Side-chain changes in a minibinder against a plasmid stabilization protein

The surface covered by the binder was a mostly helical face of a plasmid stabilization protein from Alphaproteobacteria, where a nonpolar patch lay among lysines and polar loop residues.

Target sequence: MARTTPAQKHTIERVMHEFKEGELEQRSGRRVTNPKQAIAIALREAGASNQETPEQNRSTFRRTRHKERETRAQASRADLYEEAKRRNIKGRSRMSRSELEQALNR

Starting binder, 88 residues: GMSLEEEIEEAFEDFAEMVDQAIEIIEDMMRNRIPRGLVLTFLDNITEIFTDEKERLIERYGPINPEAARGFEEAHERLMRAIEEASQ

Modelled complex:
Amino acid sequence: MARTTPAQKHTIERVMHEFKEGELEQRSGRRVTNPKQAIAIALREAGASNQETPEQNRSTFRRTRHKERETRAQASRADLYEEAKRRNIKGRSRMSRSELEQALNR
Amino acid sequence: GMSLEEEIEEAFEDFAEMVDQAIEIIEDMMRNRIPRGLVLTFLDNITEIFTDEKERLIERYGPINPEAARGFEEAHERLMRAIEEASQ
């Protein structure tokens, strides 16, 4: 049974947000301007590619989650706050940088 | 350089092409049986992206060229119809 997890939704929302802001890049460093390509990237990162095995998808999503955590570990409070705002995390205005990071890693 | 009229025409053609590409990917997701929850997440994000861009283009060019504003609205409406059909 194919169920969508909150973590998968958050990964897709991150990629689509990066696309909206002109920040999504291919591995080559070229900016992604095609919505088809942005959606394909989001699906792969979320471990939902129909061109990969379930095992490959699980492995890819684990790597995605790990990289997202690494990126948050280096992000400013301001960047973390904006992500928390997009997720509508309650109490975000009172959270320290560390608390924001912990909330977003869940 | 490019005249204002040519700039507006190019902006419309670019937007319409992006709309057509978005419609194509929506149809592809439906054909490839992507999990429903993920499809709906994509539809929400596509709606936000294209609605914001349509409003930006209308704000930029609509006061100068009302016909262009109608063109942006019509292209956006094509996309919204495809999204509504996919949501059913």

On the target, Ile12, Met16, Phe19, Pro35, Ile39 and Leu43 formed the patch, with Thr4, Lys20 and Lys36 around it. The binder met this face with its first two helices and the loop between them. Each mutant was made from, and compared with, the best design up to that point, called the template, and every change refers to a binder position. All structures and outcomes were computational predictions, and none was tested by experiment.

1. The change p.Phe42Val replaced a ring on helix 2 that lay against target Ile12, Met16, Ile39, Ala42 and Leu43. Predicted binding moved sharply upward, and the mutant became the template. Valine touched only target Ile12 and Ile39, while binder Met29 took over from binder Ile34 against target Leu43. The ring had probably been too bulky, and a smaller nonpolar side chain let the helices sit better despite touching less itself.

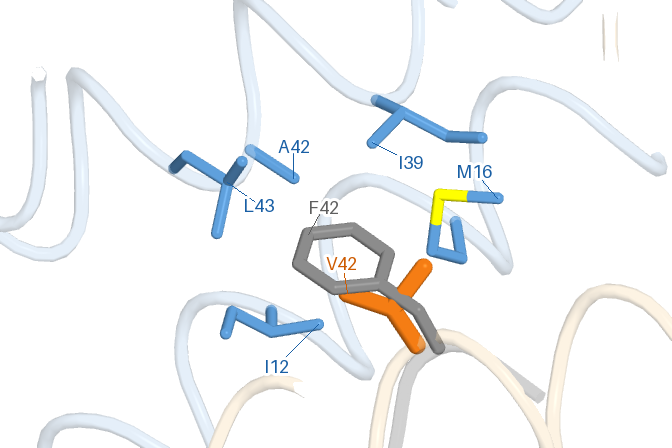
The site of p.Phe42Val, with the old side chain in gray, the new one in orange, and target Ile12, Met16, Ile39, Ala42 and Leu43 in blue. Throughout, dashed lines are the polar contacts of just the one model drawn; the discussion ignores those that don't recur across predictions.

2. On helix 1, p.Met18Ser altered a residue that rested on target Pro35. The variant showed reduced binding in the prediction and was set aside. Serine still reached that proline, but a hydrogen bond between binder Gln21 and target Asn34 disappeared. A short polar side chain presumably covered the proline ring less well than methionine.

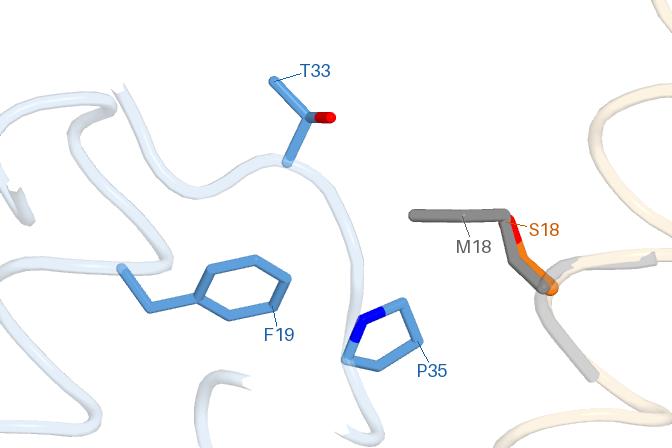
The site of p.Met18Ser with target Phe19, Thr33 and Pro35.

3. In p.Pro35Ala/p.Ile46Leu, the binder's loop proline had only grazed target Ala2 and Thr4, and its helix 2 isoleucine had lain against target Ile39. With both changes applied, binding was expected to strengthen, and the pair entered the template. Alanine grazed target Thr4 and leucine stayed on target Ile39, so the contacts offered little explanation. Leucine's different branching may have fitted better, but this mutant alone could not separate the two changes.

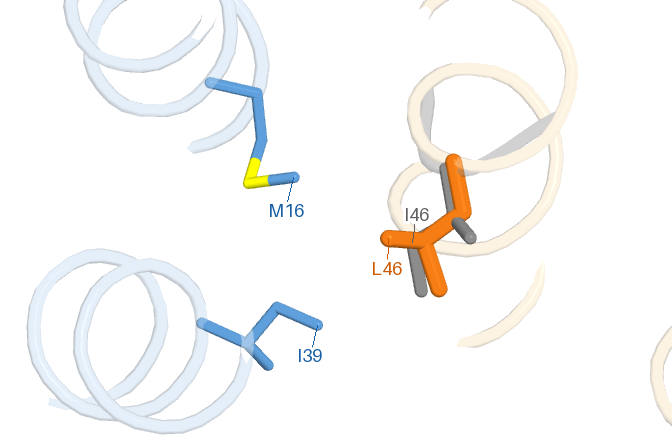
The site of p.Ile46Leu with target Met16 and Ile39.

4. The change p.Thr41Ile removed a hydroxyl from a helix 2 residue that touched target Ile12. The direction of predicted binding was downward, and threonine stayed. Isoleucine kept that contact and also reached target Lys9. A larger, wholly nonpolar group may have suited this charged border of the patch less well.

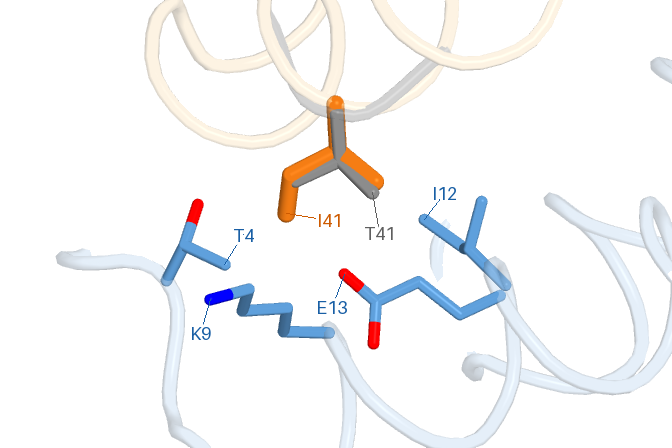
The site of p.Thr41Ile with target Thr4, Lys9, Ile12 and Glu13.

5. With p.Ala35Pro, proline returned to the binder loop, where alanine had brushed target Thr4. The variant showed essentially unchanged computed binding, and the template kept alanine. Proline made no lasting contact with the target. Since undoing this change cost nothing evident, the gain in mutant 3 most likely came from binder Leu46.

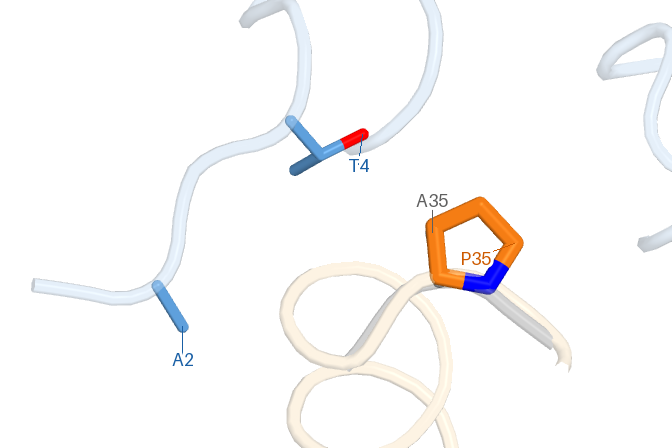
The site of p.Ala35Pro with target Ala2 and Thr4.

6. Near the start of helix 2, p.Leu38Ile altered a residue lying against target Thr4, Gln8 and Ile12. When it was applied, binding was expected to persist much as before, so leucine remained. Isoleucine held the same partners, reached target Ala48 and showed a backbone hydrogen bond to target Thr4. The added contacts brought no clear benefit, which suggested that either isomer filled the site adequately.

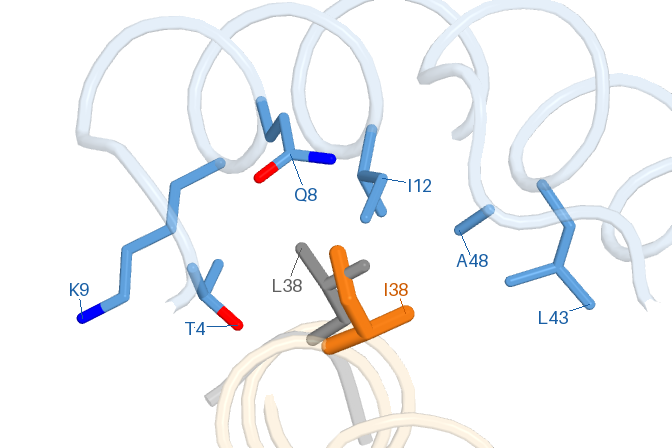
The site of p.Leu38Ile with target residues including Thr4, Gln8, Ile12 and Ala48.

7. The change p.Ala22Met lengthened a helix 1 side chain that had scarcely reached target Pro35. Modelled binding went down, and alanine was retained. Methionine pressed on target Pro35 and Lys36, but binder Glu24 lost its salt bridge to that lysine. Binder Gln21 and Asp52 also lost their packing against target Pro35 and Lys20, respectively. The extra bulk probably wedged the surfaces apart.

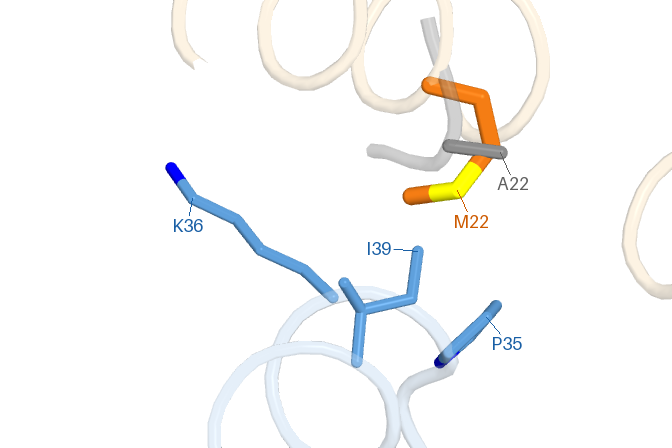
The site of p.Ala22Met with target Pro35, Lys36 and Ile39.

8. In p.Gly37Gln, a side chain was added where helix 2 had just skimmed target Thr4. The variant showed about the same predicted binding and was not carried forward. Glutamine settled against that threonine, but a contact so near the edge of the site probably buried too little surface to matter.

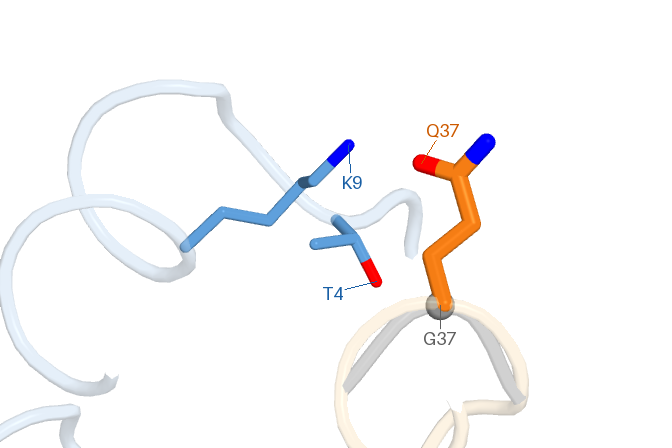
The site of p.Gly37Gln with target Thr4 and Lys9.

9. The pair p.Leu38Ile/p.Glu48Lys replaced the leucine on target Thr4, Gln8 and Ile12, along with a helix 2 glutamate that formed a salt bridge with target Lys20. With both in place, binding was predicted to hold roughly steady, and the template stood. Isoleucine repeated its contacts from mutant 6, and the new lysine found no stable partner. Elsewhere, binder Ile34 met target Asn50 and binder Ile49 met target Met16. Because p.Leu38Ile alone had been neutral, the salt bridge appeared dispensable, though the new contacts may have offset its loss.

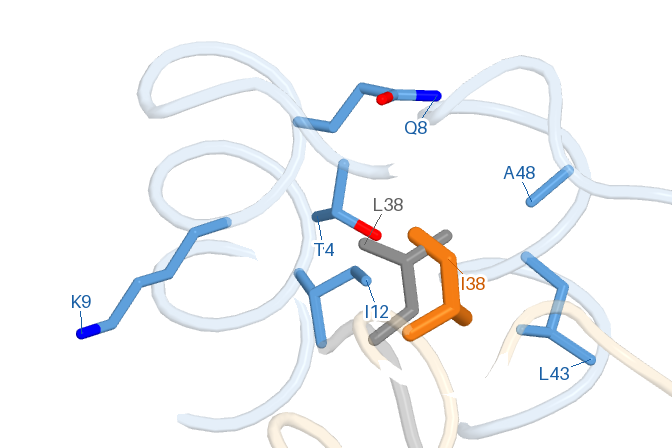
The p.Leu38Ile site in the double mutant, with target residues including Thr4, Gln8, Ile12 and Ala48.

10. In p.Asp28Glu/p.Asn45Ser, the helix 1 aspartate had lacked a consistent partner, while the helix 2 asparagine had leaned on target Met16. Predicted binding moved in neither direction, and neither change was kept. Glutamate likewise found no partner, and serine still touched target Met16. Both changes preserved the general chemistry of their positions, which may be why the pair was tolerated.

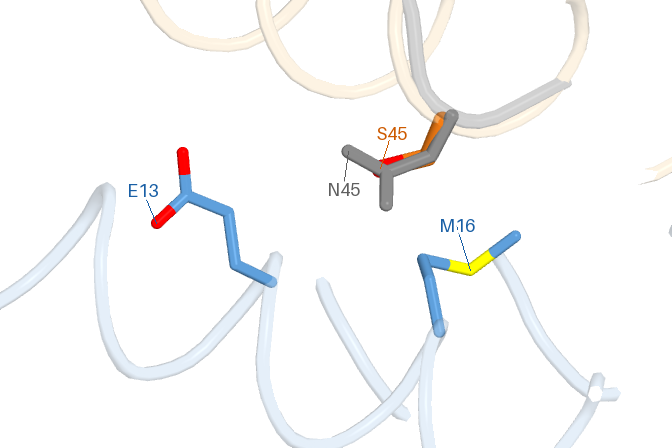
The site of p.Asn45Ser with target Glu13 and Met16.

11. The change p.Gln21Arg put a positive charge on helix 1, where glutamine had lain against target Pro35. The variant showed little difference in modelled binding, so glutamine stayed. Arginine touched target Asn34 as well as Pro35. The nonpolar stem of either side chain could probably cover the proline while leaving the polar tip near water.

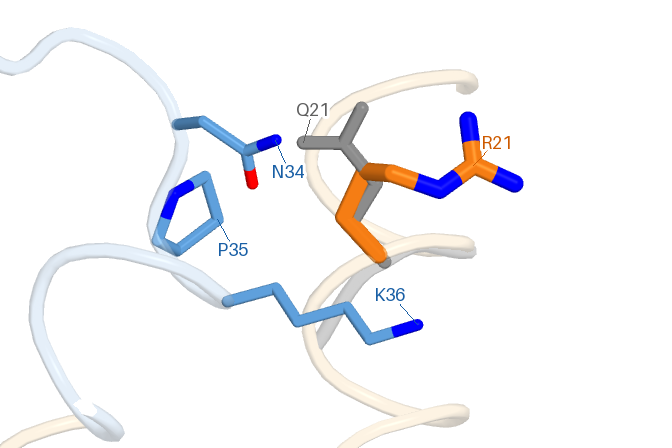
The site of p.Gln21Arg with target Asn34, Pro35 and Lys36.

12. At the end of helix 1, p.Asn32Gln extended a side chain that both touched and hydrogen bonded to target Asn50. Once it was applied, binding was expected to remain about level, and the template was left alone. Glutamine preserved both interactions, and binder Ile34 regained contact with target Leu43. The amide apparently reached its partner at either length.

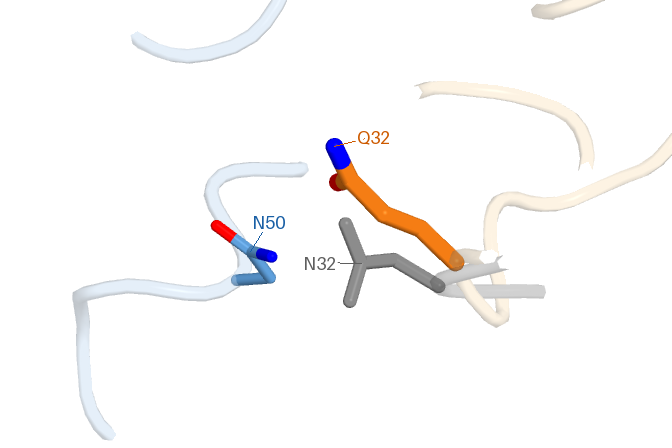
The site of p.Asn32Gln with target Asn50.

13. The change p.Val42Glu introduced an acid where valine had sat against target Ile12 and Ile39. Predicted binding fell steeply, and valine was kept. The mutant could not be placed reliably on the target, so no new contacts could be read. The likely cause was the cost of stripping water from a carboxylate and burying it among nonpolar side chains.

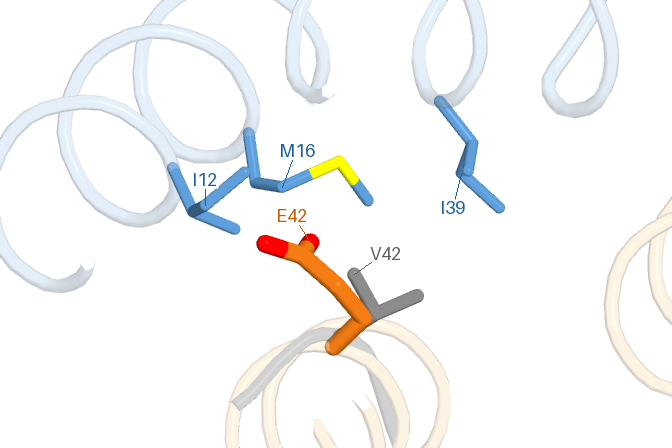
The p.Val42Glu mutant laid onto the template's pose, with target Ile12, Met16 and Ile39.

14. On helix 1, p.Met29Arg replaced the methionine that covered target Leu43. The variant showed greatly reduced binding in the prediction and was dropped. Arginine still touched that leucine and formed a hydrogen bond to target Asn50, while binder Asn32 lost its own bond to that residue. One hydrogen bond had merely replaced another, probably at the price of holding a charge against the nonpolar patch.

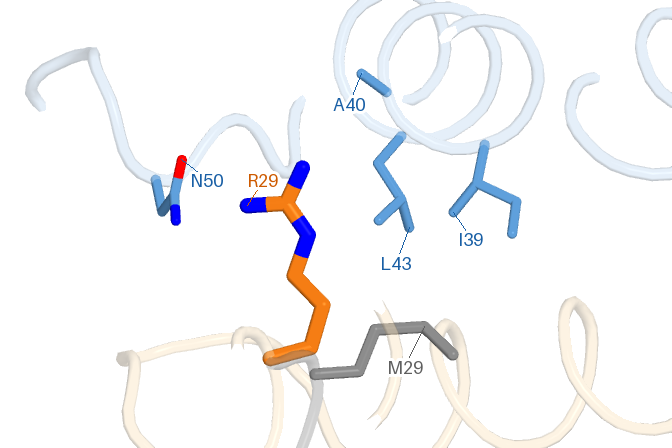
The site of p.Met29Arg with target Ile39, Ala40, Leu43 and Asn50.

15. The change p.Ile49Met affected a helix 2 residue that lay along target Lys20. When it was applied, binding was expected to weaken, so isoleucine remained. Methionine touched target Phe19 as well as Lys20, but binder Asp52 no longer rested against the lysine. The longer, more flexible chain may have disturbed the local fit.

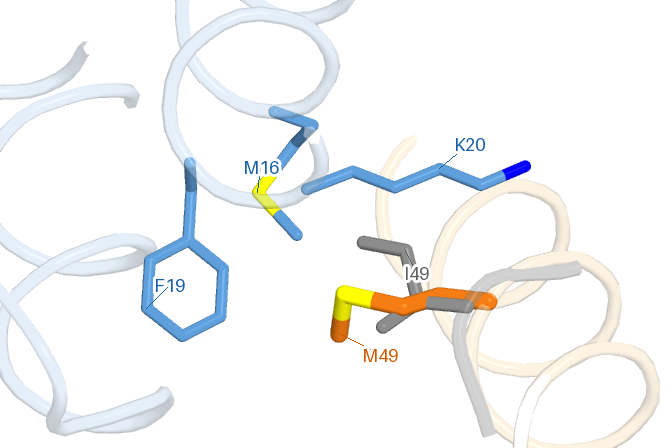
The site of p.Ile49Met with target Met16, Phe19 and Lys20.

16. In p.Ile25Tyr, an aromatic ring replaced a helix 1 side chain that contacted target Lys36 and Ile39. Computed binding shifted downward, and the template was unchanged. Tyrosine kept both partners and extended to target Ala40 and Leu43. Its wider reach probably reflected crowding in a narrow space between the helices.

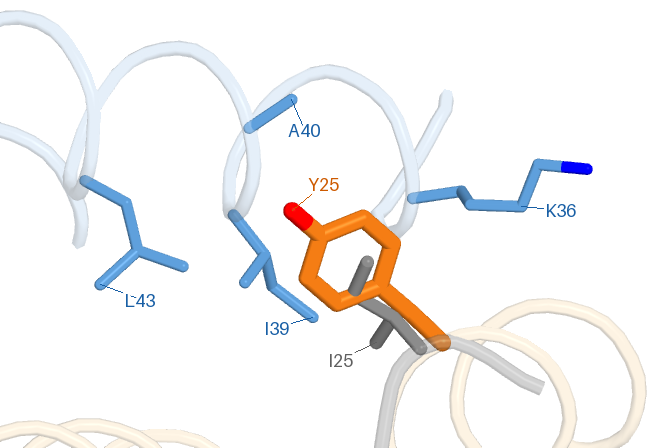
The site of p.Ile25Tyr with target Lys36, Ile39, Ala40 and Leu43.

17. The change p.Ile25Gly removed that same side chain from its place against target Lys36 and Ile39. The variant showed improved predicted binding and became the template. Glycine hardly reached either residue, but its neighbors gained partners: binder Gln21 met target Asn34, binder Ala22 met target Pro35, and binder Asp28 formed a salt bridge with target Lys36. Removing bulk seemingly let helix 1 settle closer, enough to outweigh glycine's usual cost to helix stability.

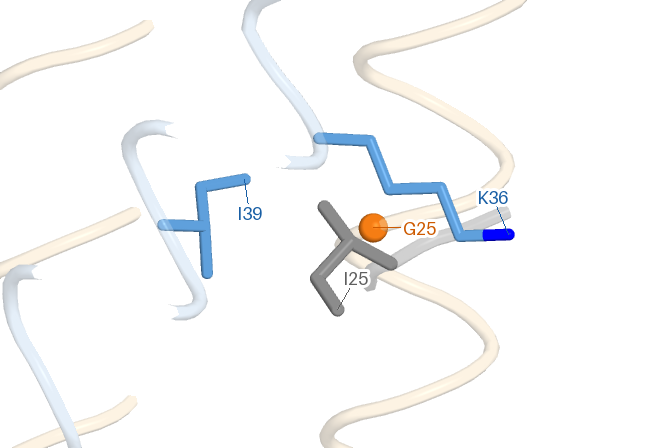
The site of p.Ile25Gly with target Lys36 and Ile39.

18. On helix 2, p.Asn45Met/p.Leu46Lys replaced an asparagine that touched target Met16 and a leucine that by then touched target Met16 and Ile39. With both applied, binding was expected to weaken severely, and neither was kept. No dependable arrangement of the complex emerged. Burying lysine's charge in the patch was a plausible cause, but neither change was tried alone, so methionine may have contributed.

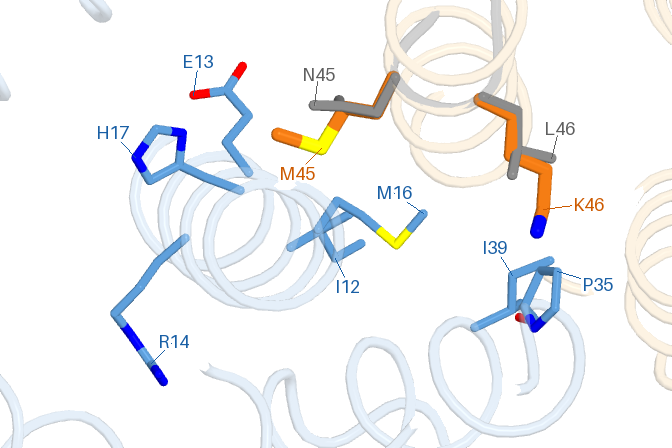
The p.Asn45Met/p.Leu46Lys mutant laid onto the template's pose, with target residues including Ile12, Met16, Pro35 and Ile39.

The best design overall was mutant 17, which carried p.Ile25Gly/p.Pro35Ala/p.Phe42Val/p.Ile46Leu. It was predicted to bind far better than the starting binder, and its interface was modelled with confidence.

Final sequence: GMSLEEEIEEAFEDFAEMVDQAIEGIEDMMRNRIARGLVLTVLDNLTEIFTDEKERLIERYGPINPEAARGFEEAHERLMRAIEEASQ

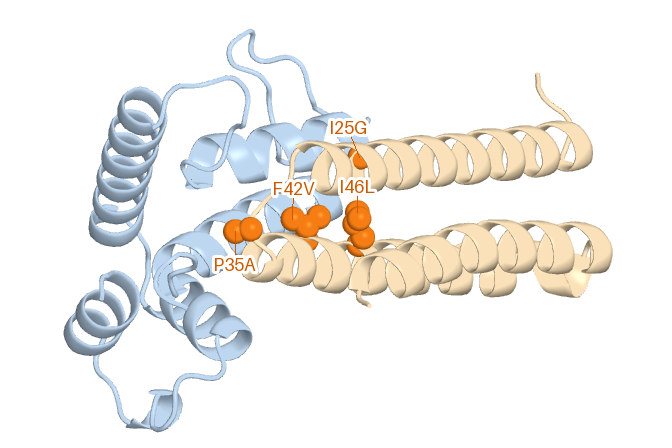
The whole final complex, with the target in pale blue, the binder in pale orange, and the side chains that differ from the start as orange spheres.

Taken together, the predictions favored nonpolar side chains of moderate size over target Ile12, Met16, Ile39 and Leu43. On the binder, these were Val42 and Leu46 at the center, with Met29, Ile49 and either leucine or isoleucine at 38 around them. Binder Met18 was preferred to serine against target Pro35, and binder Thr41 to isoleucine at the border of the patch. Where helix 1 passed target Pro35, Lys36 and Ile39, the predictions favored very small residues, alanine at binder position 22 and glycine at 25.

Polar residues completed the rim, with binder Glu24 and Asp28 facing target Lys36, binder Glu48 and Asp52 facing target Lys20, and an amide at binder position 32 facing target Asn50. The rim appeared tolerant of the changes tried at binder positions 21, 32, 35, 37 and 48. The predictions argued most strongly against charge at binder positions 29 and 42, and probably 46. They also disfavored bulk at 22, 25 and 42, where the largest side chains touched more of the target yet gave weaker predicted binding.